The target is Jg15713 protein, from Ditrysia.

Target sequence: MESDAVETKQVADLAAISVQSRLLPFWRQVPRAWFVQFEAVVDPLKTSDDQKFRYVLQKLEPSDLQHVTDLLYDTPATDKYATIKRRPIKGGV

Starting nanobody, numbered sequentially along the chain: QVQLVESGGGVVQAGGSLRLSCAASGSISSFYIMAWYRQAPGNVRRLVAAILSRDGSTNYEDSVRGRFTISRDNAENTVSLQMNSLKPEDTAIYYCNVLELDDDDDPGPTSWGQGTQVTVSS

Here is the predicted structure of the unmutated complex.
Amino acid sequence: MESDAVETKQVADLAAISVQSRLLPFWRQVPRAWFVQFEAVVDPLKTSDDQKFRYVLQKLEPSDLQHVTDLLYDTPATDKYATIKRRPIKGGV
Amino acid sequence: QVQLVESGGGVVQAGGSLRLSCAASGSISSFYIMAWYRQAPGNVRRLVAAILSRDGSTNYEDSVRGRFTISRDNAENTVSLQMNSLKPEDTAIYYCNVLELDDDDDPGPTSWGQGTQVTVSS
Repeated sequence: MESDAVETKQVADLAAISVQSRLLPFWRQVPRAWFVQFEAVVDPLKTSDDQKFRYVLQKLEPSDLQHVTDLLYDTPATDKYATIKRRPIKGGV
Repeated sequence: QVQLVESGGGVVQAGGSLRLSCAASGSISSFYIMAWYRQAPGNVRRLVAAILSRDGSTNYEDSVRGRFTISRDNAENTVSLQMNSLKPEDTAIYYCNVLELDDDDDPGPTSWGQGTQVTVSS
């Protein structure tokens, strides 16, 4: 019983490492190309809305995070990924 | 159709440097991303570095940032990867890739090179 729980966690950890290793940091110059590549990695794995949201946050640089700080403090209950994907993370200068 | 030919692979000692080149020929869109991927034995192919044709902006995997430099020569349709401070962990087959973009920066066709071996000995 305990070994089954440990094995399940090990499988989940390896899947997360595989996803992270296949993604660049967010690329603000070509956000559509980045999200298409992201979806090509995560959608075949049936990645949950919450997991996709967390993966996107992990790939944002600090300067890009400023555009989504409200989502960190008041995270929507559903459609987290669609919400962050719609944000204009391309920097305004 | 885009044809890609890599060169510059080889064997080098840890701490050394190598420069990979990728020449593109054939018909290519006005906008594209050229990239280097690598695949170590028993692992998936991973993106290492990429450069955008539109403005020359670059992106790097965290483990190579500061050590590897991707650059492009527009006149020759050639992309290079300068690899400095090489480590045994950098040992892999390195592949050149082109992802063509349309005017809206939507991804189109991709093309791959044949790969070139880089071996870093301790």

All structures and binding changes described here are computational predictions, and none has been checked by experiment.

## Round 1

Problem: What does F31→D + R54→E, in the binder's CDR1 and CDR2, do to the starting design?

Solution: The pair is predicted to strengthen binding and becomes the current lead. The starting design has no reliable placement on the target. Both mutations make the binder more negative, but neither new side chain holds a steady contact, so the gain has no direct explanation.

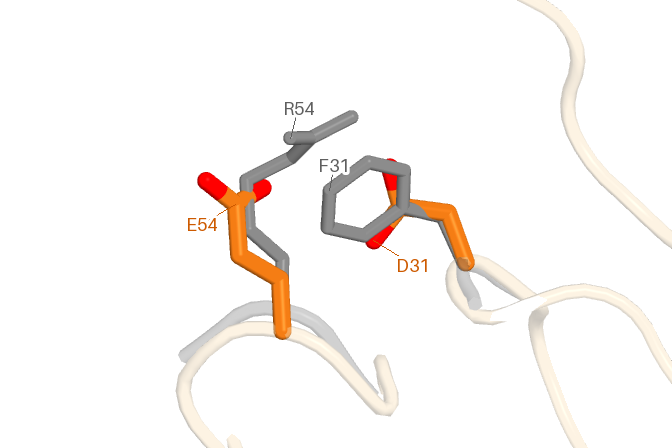
F31→D + R54→E, with old side chains gray and new ones orange; target residues would be blue, but none is close enough to draw. The close-ups each come from a single predicted structure, whose polar contacts are dashed; only those that persist from model to model count as bonds in the text.

## Round 2

Problem: How does the current lead take A50→P in CDR2?

Solution: Predicted affinity falls sharply. The binder's A50 rests against target W27, and with proline the model finds no dependable pose. Proline restricts the backbone and removes its NH, which these particular surroundings may not accommodate.

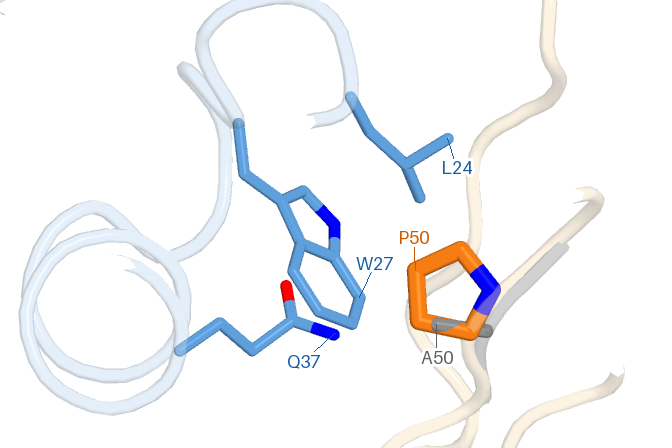
A50→P near target L24, W27 and Q37.

## Round 3

Problem: What follows from S57→P + L99→Y + D105→F, across CDR2 and CDR3?

Solution: This is a predicted loss. In the current lead, S57 touches target W27, L99 packs against target V36, Q37 and A40, and D105 grazes target E39. The variant cannot be placed reliably, and the cost cannot be assigned to any one mutation.

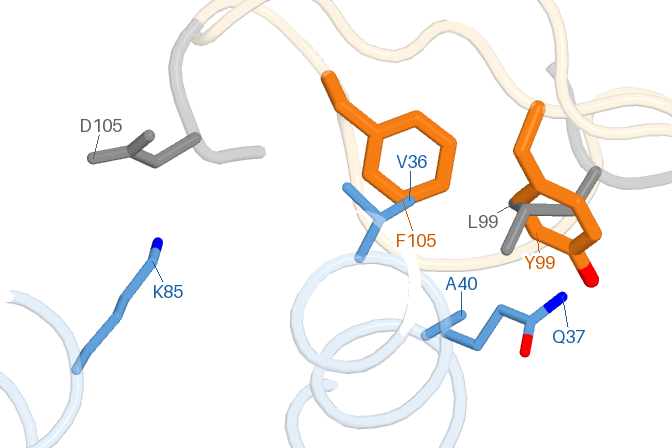
L99→Y + D105→F near target V36, Q37, A40 and K85.

## Round 4

Problem: What happens with L101→Q + P107→G in CDR3?

Solution: The variant is far less likely to bind, by the model. Both original residues lie against target V36, and P107 also reaches target E39 and A40. No clear pose remains. A polar amide may suit valine poorly, and glycine may loosen the loop.

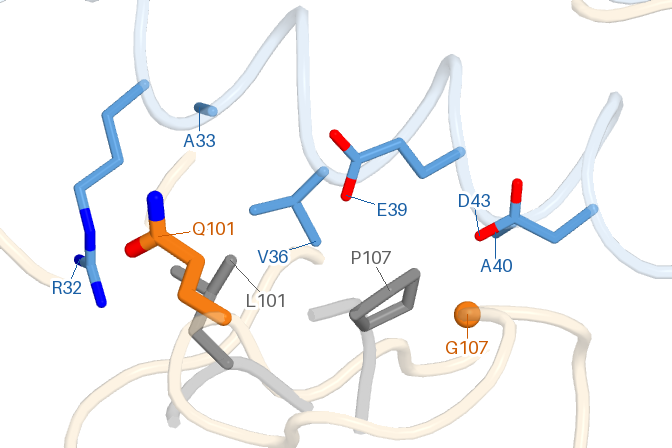
L101→Q + P107→G near target R32, V36, E39 and A40.

## Round 5

Problem: How does N59→L in CDR2 + L99→T in CDR3 fare?

Solution: It brings a large predicted loss, with no settled pose. The binder's N59 packs against target L24 and W27 and hydrogen-bonds to the target backbone at P25. Leucine's side chain cannot make that bond, while threonine at 99 offers target V36 less nonpolar surface. Either could be responsible.

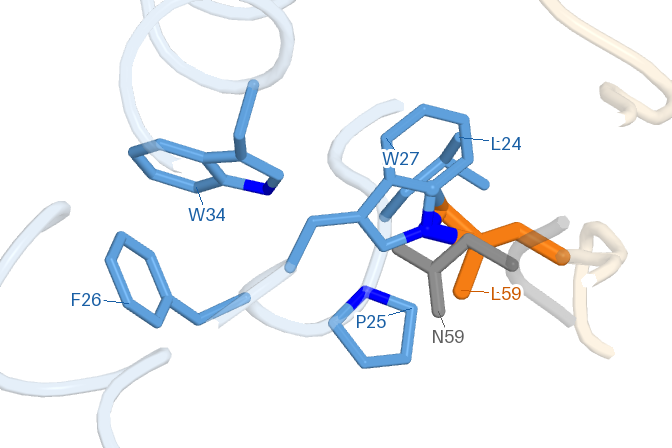
N59→L near target L24, P25 and W27.

## Round 6

Problem: What comes of changing CDR2 neighbours with T58→S + N59→P?

Solution: Binding is predicted to weaken greatly, and the placement becomes uncertain. The binder's T58 hydrogen-bonds to target W27 through its own backbone, which serine could in principle still do. Proline, however, removes the amide that bonds to target P25 and may distort the strand, though its effect is not isolated.

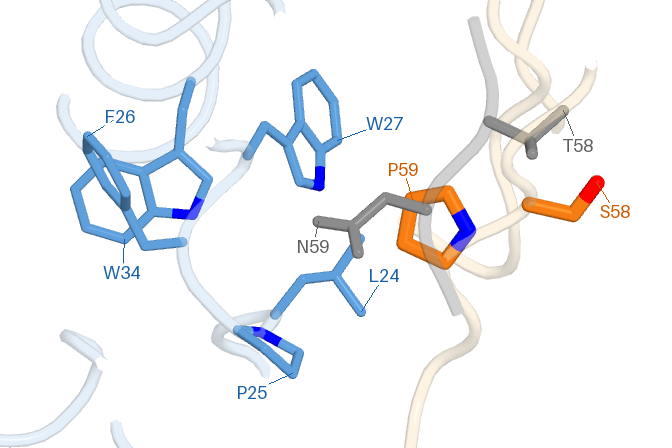
T58→S + N59→P near target L24, P25 and W27.

## Round 7

Problem: How does the model respond to A50→G + S57→I in CDR2?

Solution: Predicted affinity drops steeply. Both original side chains are small and touch target W27. Glycine removes one, isoleucine adds branched bulk at the other, and no convincing pose survives. The fit around this tryptophan may be sensitive to shape.

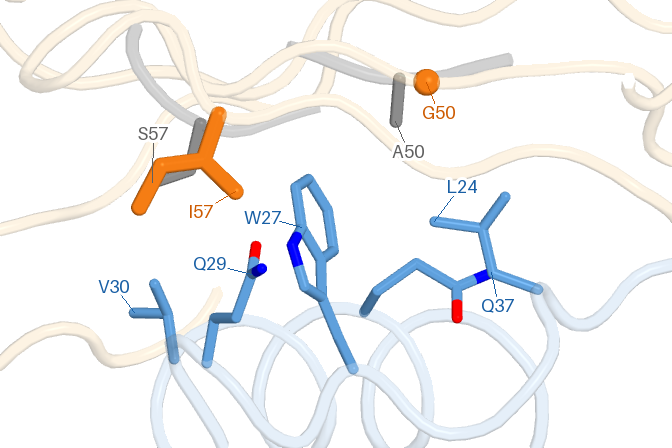
A50→G + S57→I near target W27, Q29 and V30.

## Round 8

Problem: What does D105→G do alone in CDR3?

Solution: It is predicted to weaken binding severely, leaving no trustworthy pose. The binder's D105 only brushes target E39, too little to explain the result. Its charge may matter, or glycine may make the loop too flexible.

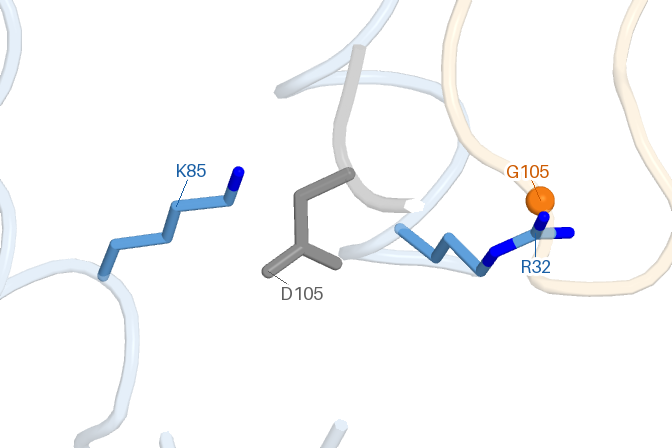
D105→G near target R32 and K85.

## Round 9

Problem: What is the effect of L101→F in CDR3?

Solution: The predicted gain is large, and this variant becomes the current lead. Phenylalanine keeps leucine's contact with target V36. Elsewhere, binder L52 now packs against target A33, and binder D105 against target V36. The broad, flat ring plausibly seats the binder better on this helix.

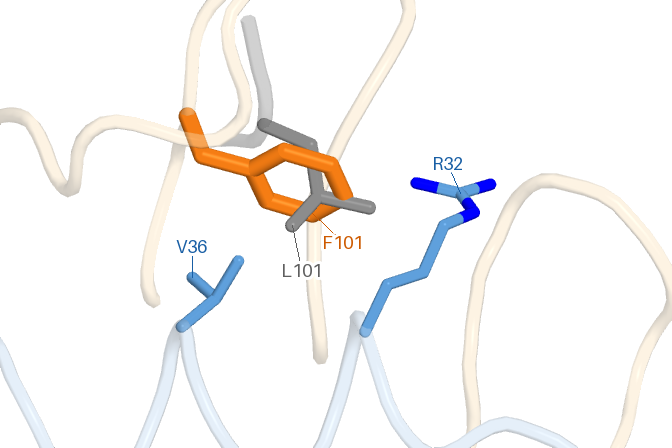
L101→F near target R32 and V36.

## Round 10

Problem: With F101 in place, how does L99→F + D105→G in CDR3 fare?

Solution: By the model, it is much less likely to bind, and its pose is unresolved. In the current lead, D105 touches target V36 and forms a salt bridge with target R32, which glycine cannot do. A ring might also crowd L99's place against target V36, Q37 and A40, but D105→G was already costly alone.

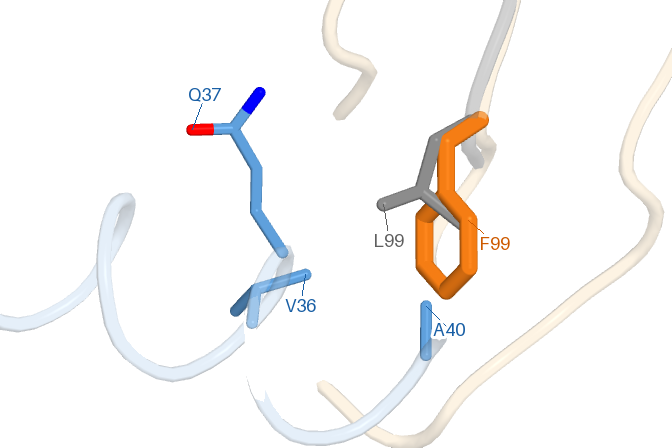
L99→F near target V36, Q37 and A40.

## Round 11

Problem: What results from I33→V in CDR1 + A50→P in CDR2?

Solution: Predicted affinity falls, although a pose is retained. Binder I33 packs against target A33, V36 and Q37, whereas the shorter valine meets target W27 instead. P50 keeps W27 and adds target L24.

Binder D31 gains a salt bridge with target R32. In the framework, R46 moves from target S21 to R22 and L47 reaches target Q37, while Y37 and R45 lose their contacts with target R22 and S21, respectively. The new contacts apparently do not repay the old.

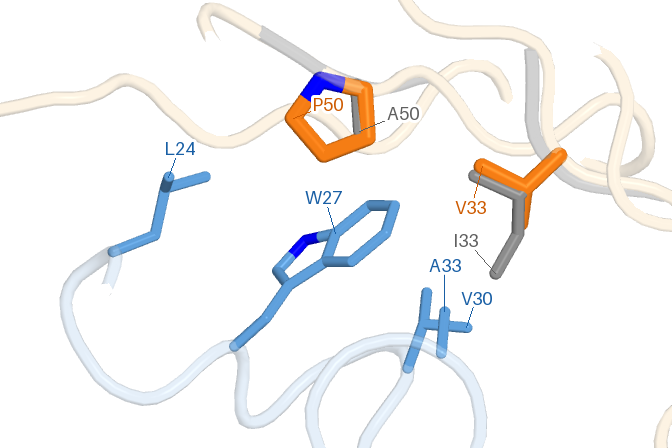
I33→V + A50→P near target L24, W27, V30 and A33.

## Round 12

Problem: What does L52→A do in CDR2?

Solution: Predicted binding is essentially unchanged, so the current lead stays. Alanine keeps target W27 but gives up leucine's contacts with target V30 and A33. Binder D31 pairs with target R32, and binder V44 and R46 replace Y37 against target R22, while backbone hydrogen bonds to target S21 disappear. These changes seem to cancel.

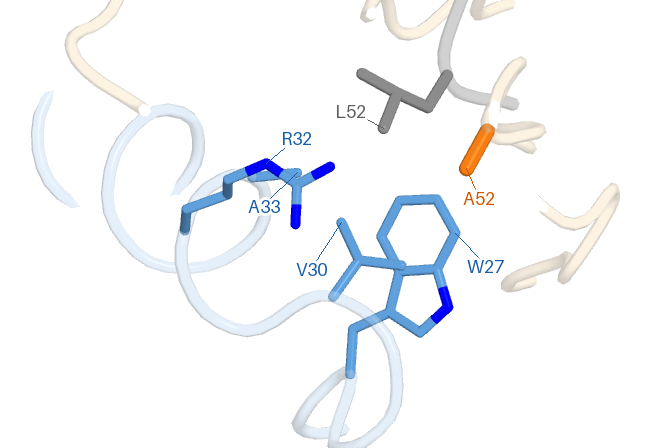
L52→A near target W27, V30 and A33.

## Round 13

Problem: What happens when A50→P in CDR2 is paired with L99→F in CDR3?

Solution: The result is a heavy predicted loss, and the binder shifts position. P50 touches target A33 as well as W27, but F99 keeps only target V36, losing Q37 and A40. The salt bridge from binder D31 to target R32 appears again, evidently without compensating. The ring may fit poorly, though proline could share the cost.

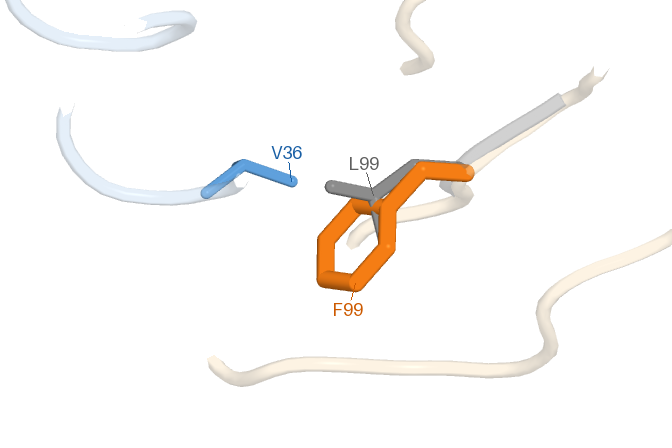
L99→F near target V36.

## Round 14

Problem: How does A50→L in CDR2 + L99→G in CDR3 turn out?

Solution: Modelled affinity falls a long way, again with a shifted pose. Binder L50 still meets target W27, but G99 loses target Q37 and A40 and scarcely reaches V36. Binder D31 and the framework rearrange their contacts as in round 13. Added bulk at 50 and a gap at 99 could each unseat the binder.

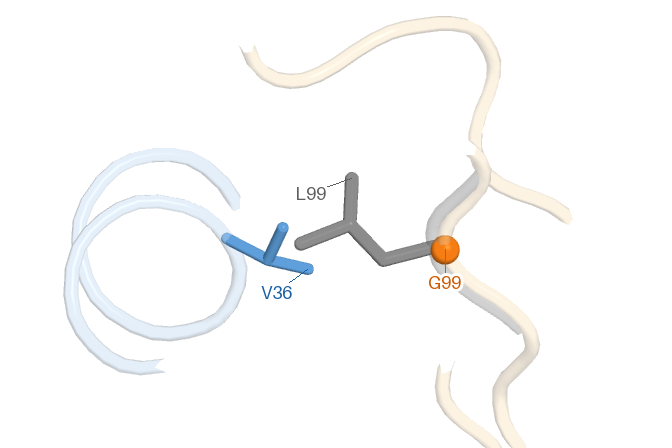
L99→G near target V36.

## Round 15

Problem: What does I33→V + A50→P + L52→A do across CDR1 and CDR2?

Solution: Together they are predicted to strengthen binding, and all three carry into the current lead. Binder V33, P50 and A52 gather on target W27, with P50 also touching target L24, while 33 and 52 release their other contacts. Binder D31 bridges to target R32. Framework V44 packs against target R22 and R46 hydrogen-bonds to target S21, replacing earlier contacts there.

Only L52→A separates this variant from round 11, so a mutation that was neutral alone helps alongside V33 and P50. The smaller side chain may give them room to settle around the tryptophan.

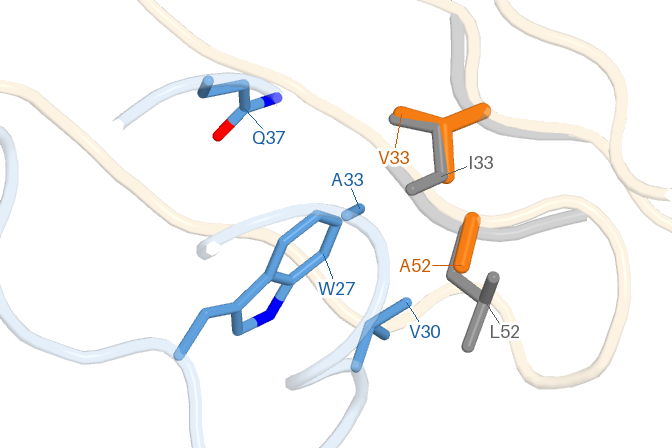
I33→V + L52→A near target W27, V30, A33 and Q37.

## Round 16

Problem: How does the current lead respond to S57→M in CDR2?

Solution: It becomes less likely to bind, by the model. Serine touches target W27 and Q29, whereas methionine keeps only Q29. The longer chain probably cannot tuck in beside the tryptophan, despite being more hydrophobic.

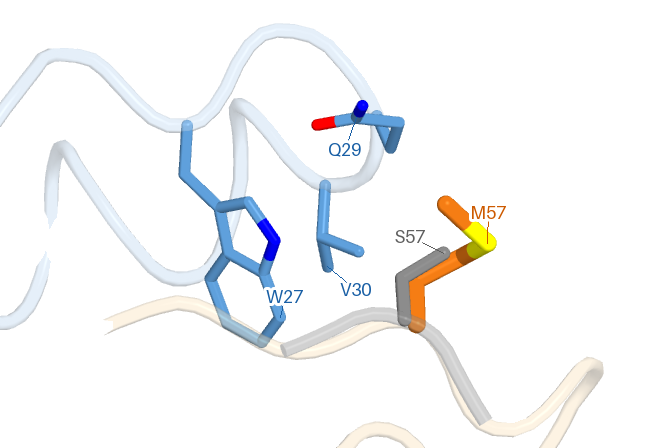
S57→M near target W27, Q29 and V30.

## Round 17

Problem: What follows from P50→E + T58→I + F101→D, in CDR2 and CDR3?

Solution: A major predicted loss follows, with no reliable pose. Binder P50 lies against target L24 and W27, T58's backbone bonds to W27, and F101 covers target R32, A33 and V36. Placing carboxylates against largely nonpolar surfaces is probably costly, even with R32 nearby, but the individual effects cannot be separated.

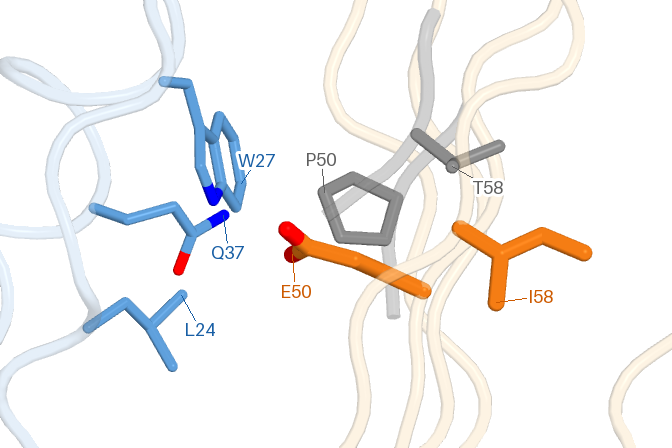
P50→E + T58→I near target L24, W27 and Q37.

## Round 18

Problem: What does F101→V do in CDR3?

Solution: Predicted affinity falls drastically, and the model can no longer place the binder with confidence. Valine is hydrophobic but probably too short to span target R32, A33 and V36 as the ring does. Together with round 9, this suggests that size and shape matter here.

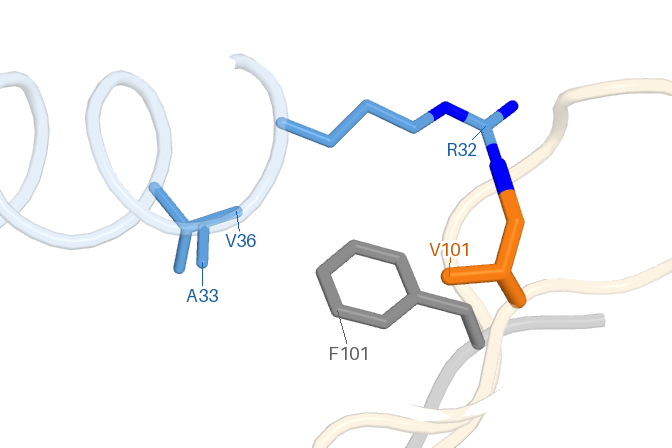
F101→V near target R32, A33 and V36.

## What the predictions favor

The best design comes from round 15 and carries F31→D + I33→V + A50→P + L52→A + R54→E + L101→F. It is far more likely to bind than the starting design, by the model, though confidence in its interface is moderate.

Final sequence: QVQLVESGGGVVQAGGSLRLSCAASGSISSDYVMAWYRQAPGNVRRLVAPIASEDGSTNYEDSVRGRFTISRDNAENTVSLQMNSLKPEDTAIYYCNVLEFDDDDDPGPTSWGQGTQVTVSS

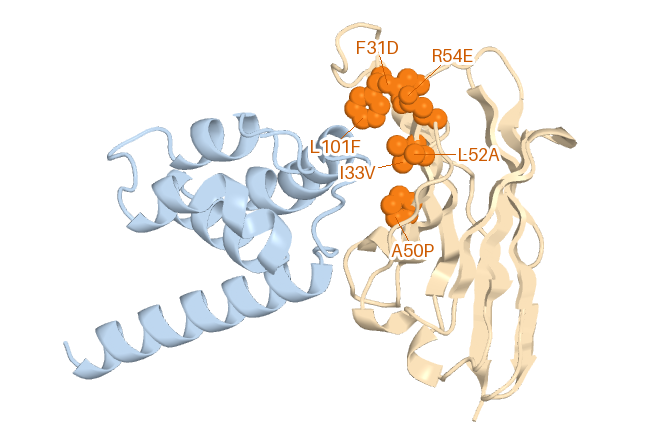
The final complex, with the target pale blue, the binder pale orange and side chains that differ from the start as orange spheres.

Around target W27 and L24, the predictions favor compact side chains. Binder V33, P50 and A52 work as a set, and serine is preferred to methionine at 57. The binder's T58 backbone and N59 amide supply hydrogen bonds to target W27 and P25, although neither position was changed alone.

On the target helix bearing R32, A33 and V36, the clearest preference is for a large aromatic residue at binder position 101, with L99 and P107 also packing against V36. Target R32 is met by acidic binder residues D31, E54 and D105, each forming a salt bridge. The binder's framework completes the interface, with V44 and R46 at target R22 and S21, and L47 and E61 at target L24.

The predictions argue against a small side chain at binder position 101, glycine at 105, a long side chain at 57, and proline at 50 without its accompanying mutations. Replacing L99 or N59, or putting acids at 50 and 101, also looks unfavorable, but that evidence comes only from combined mutations.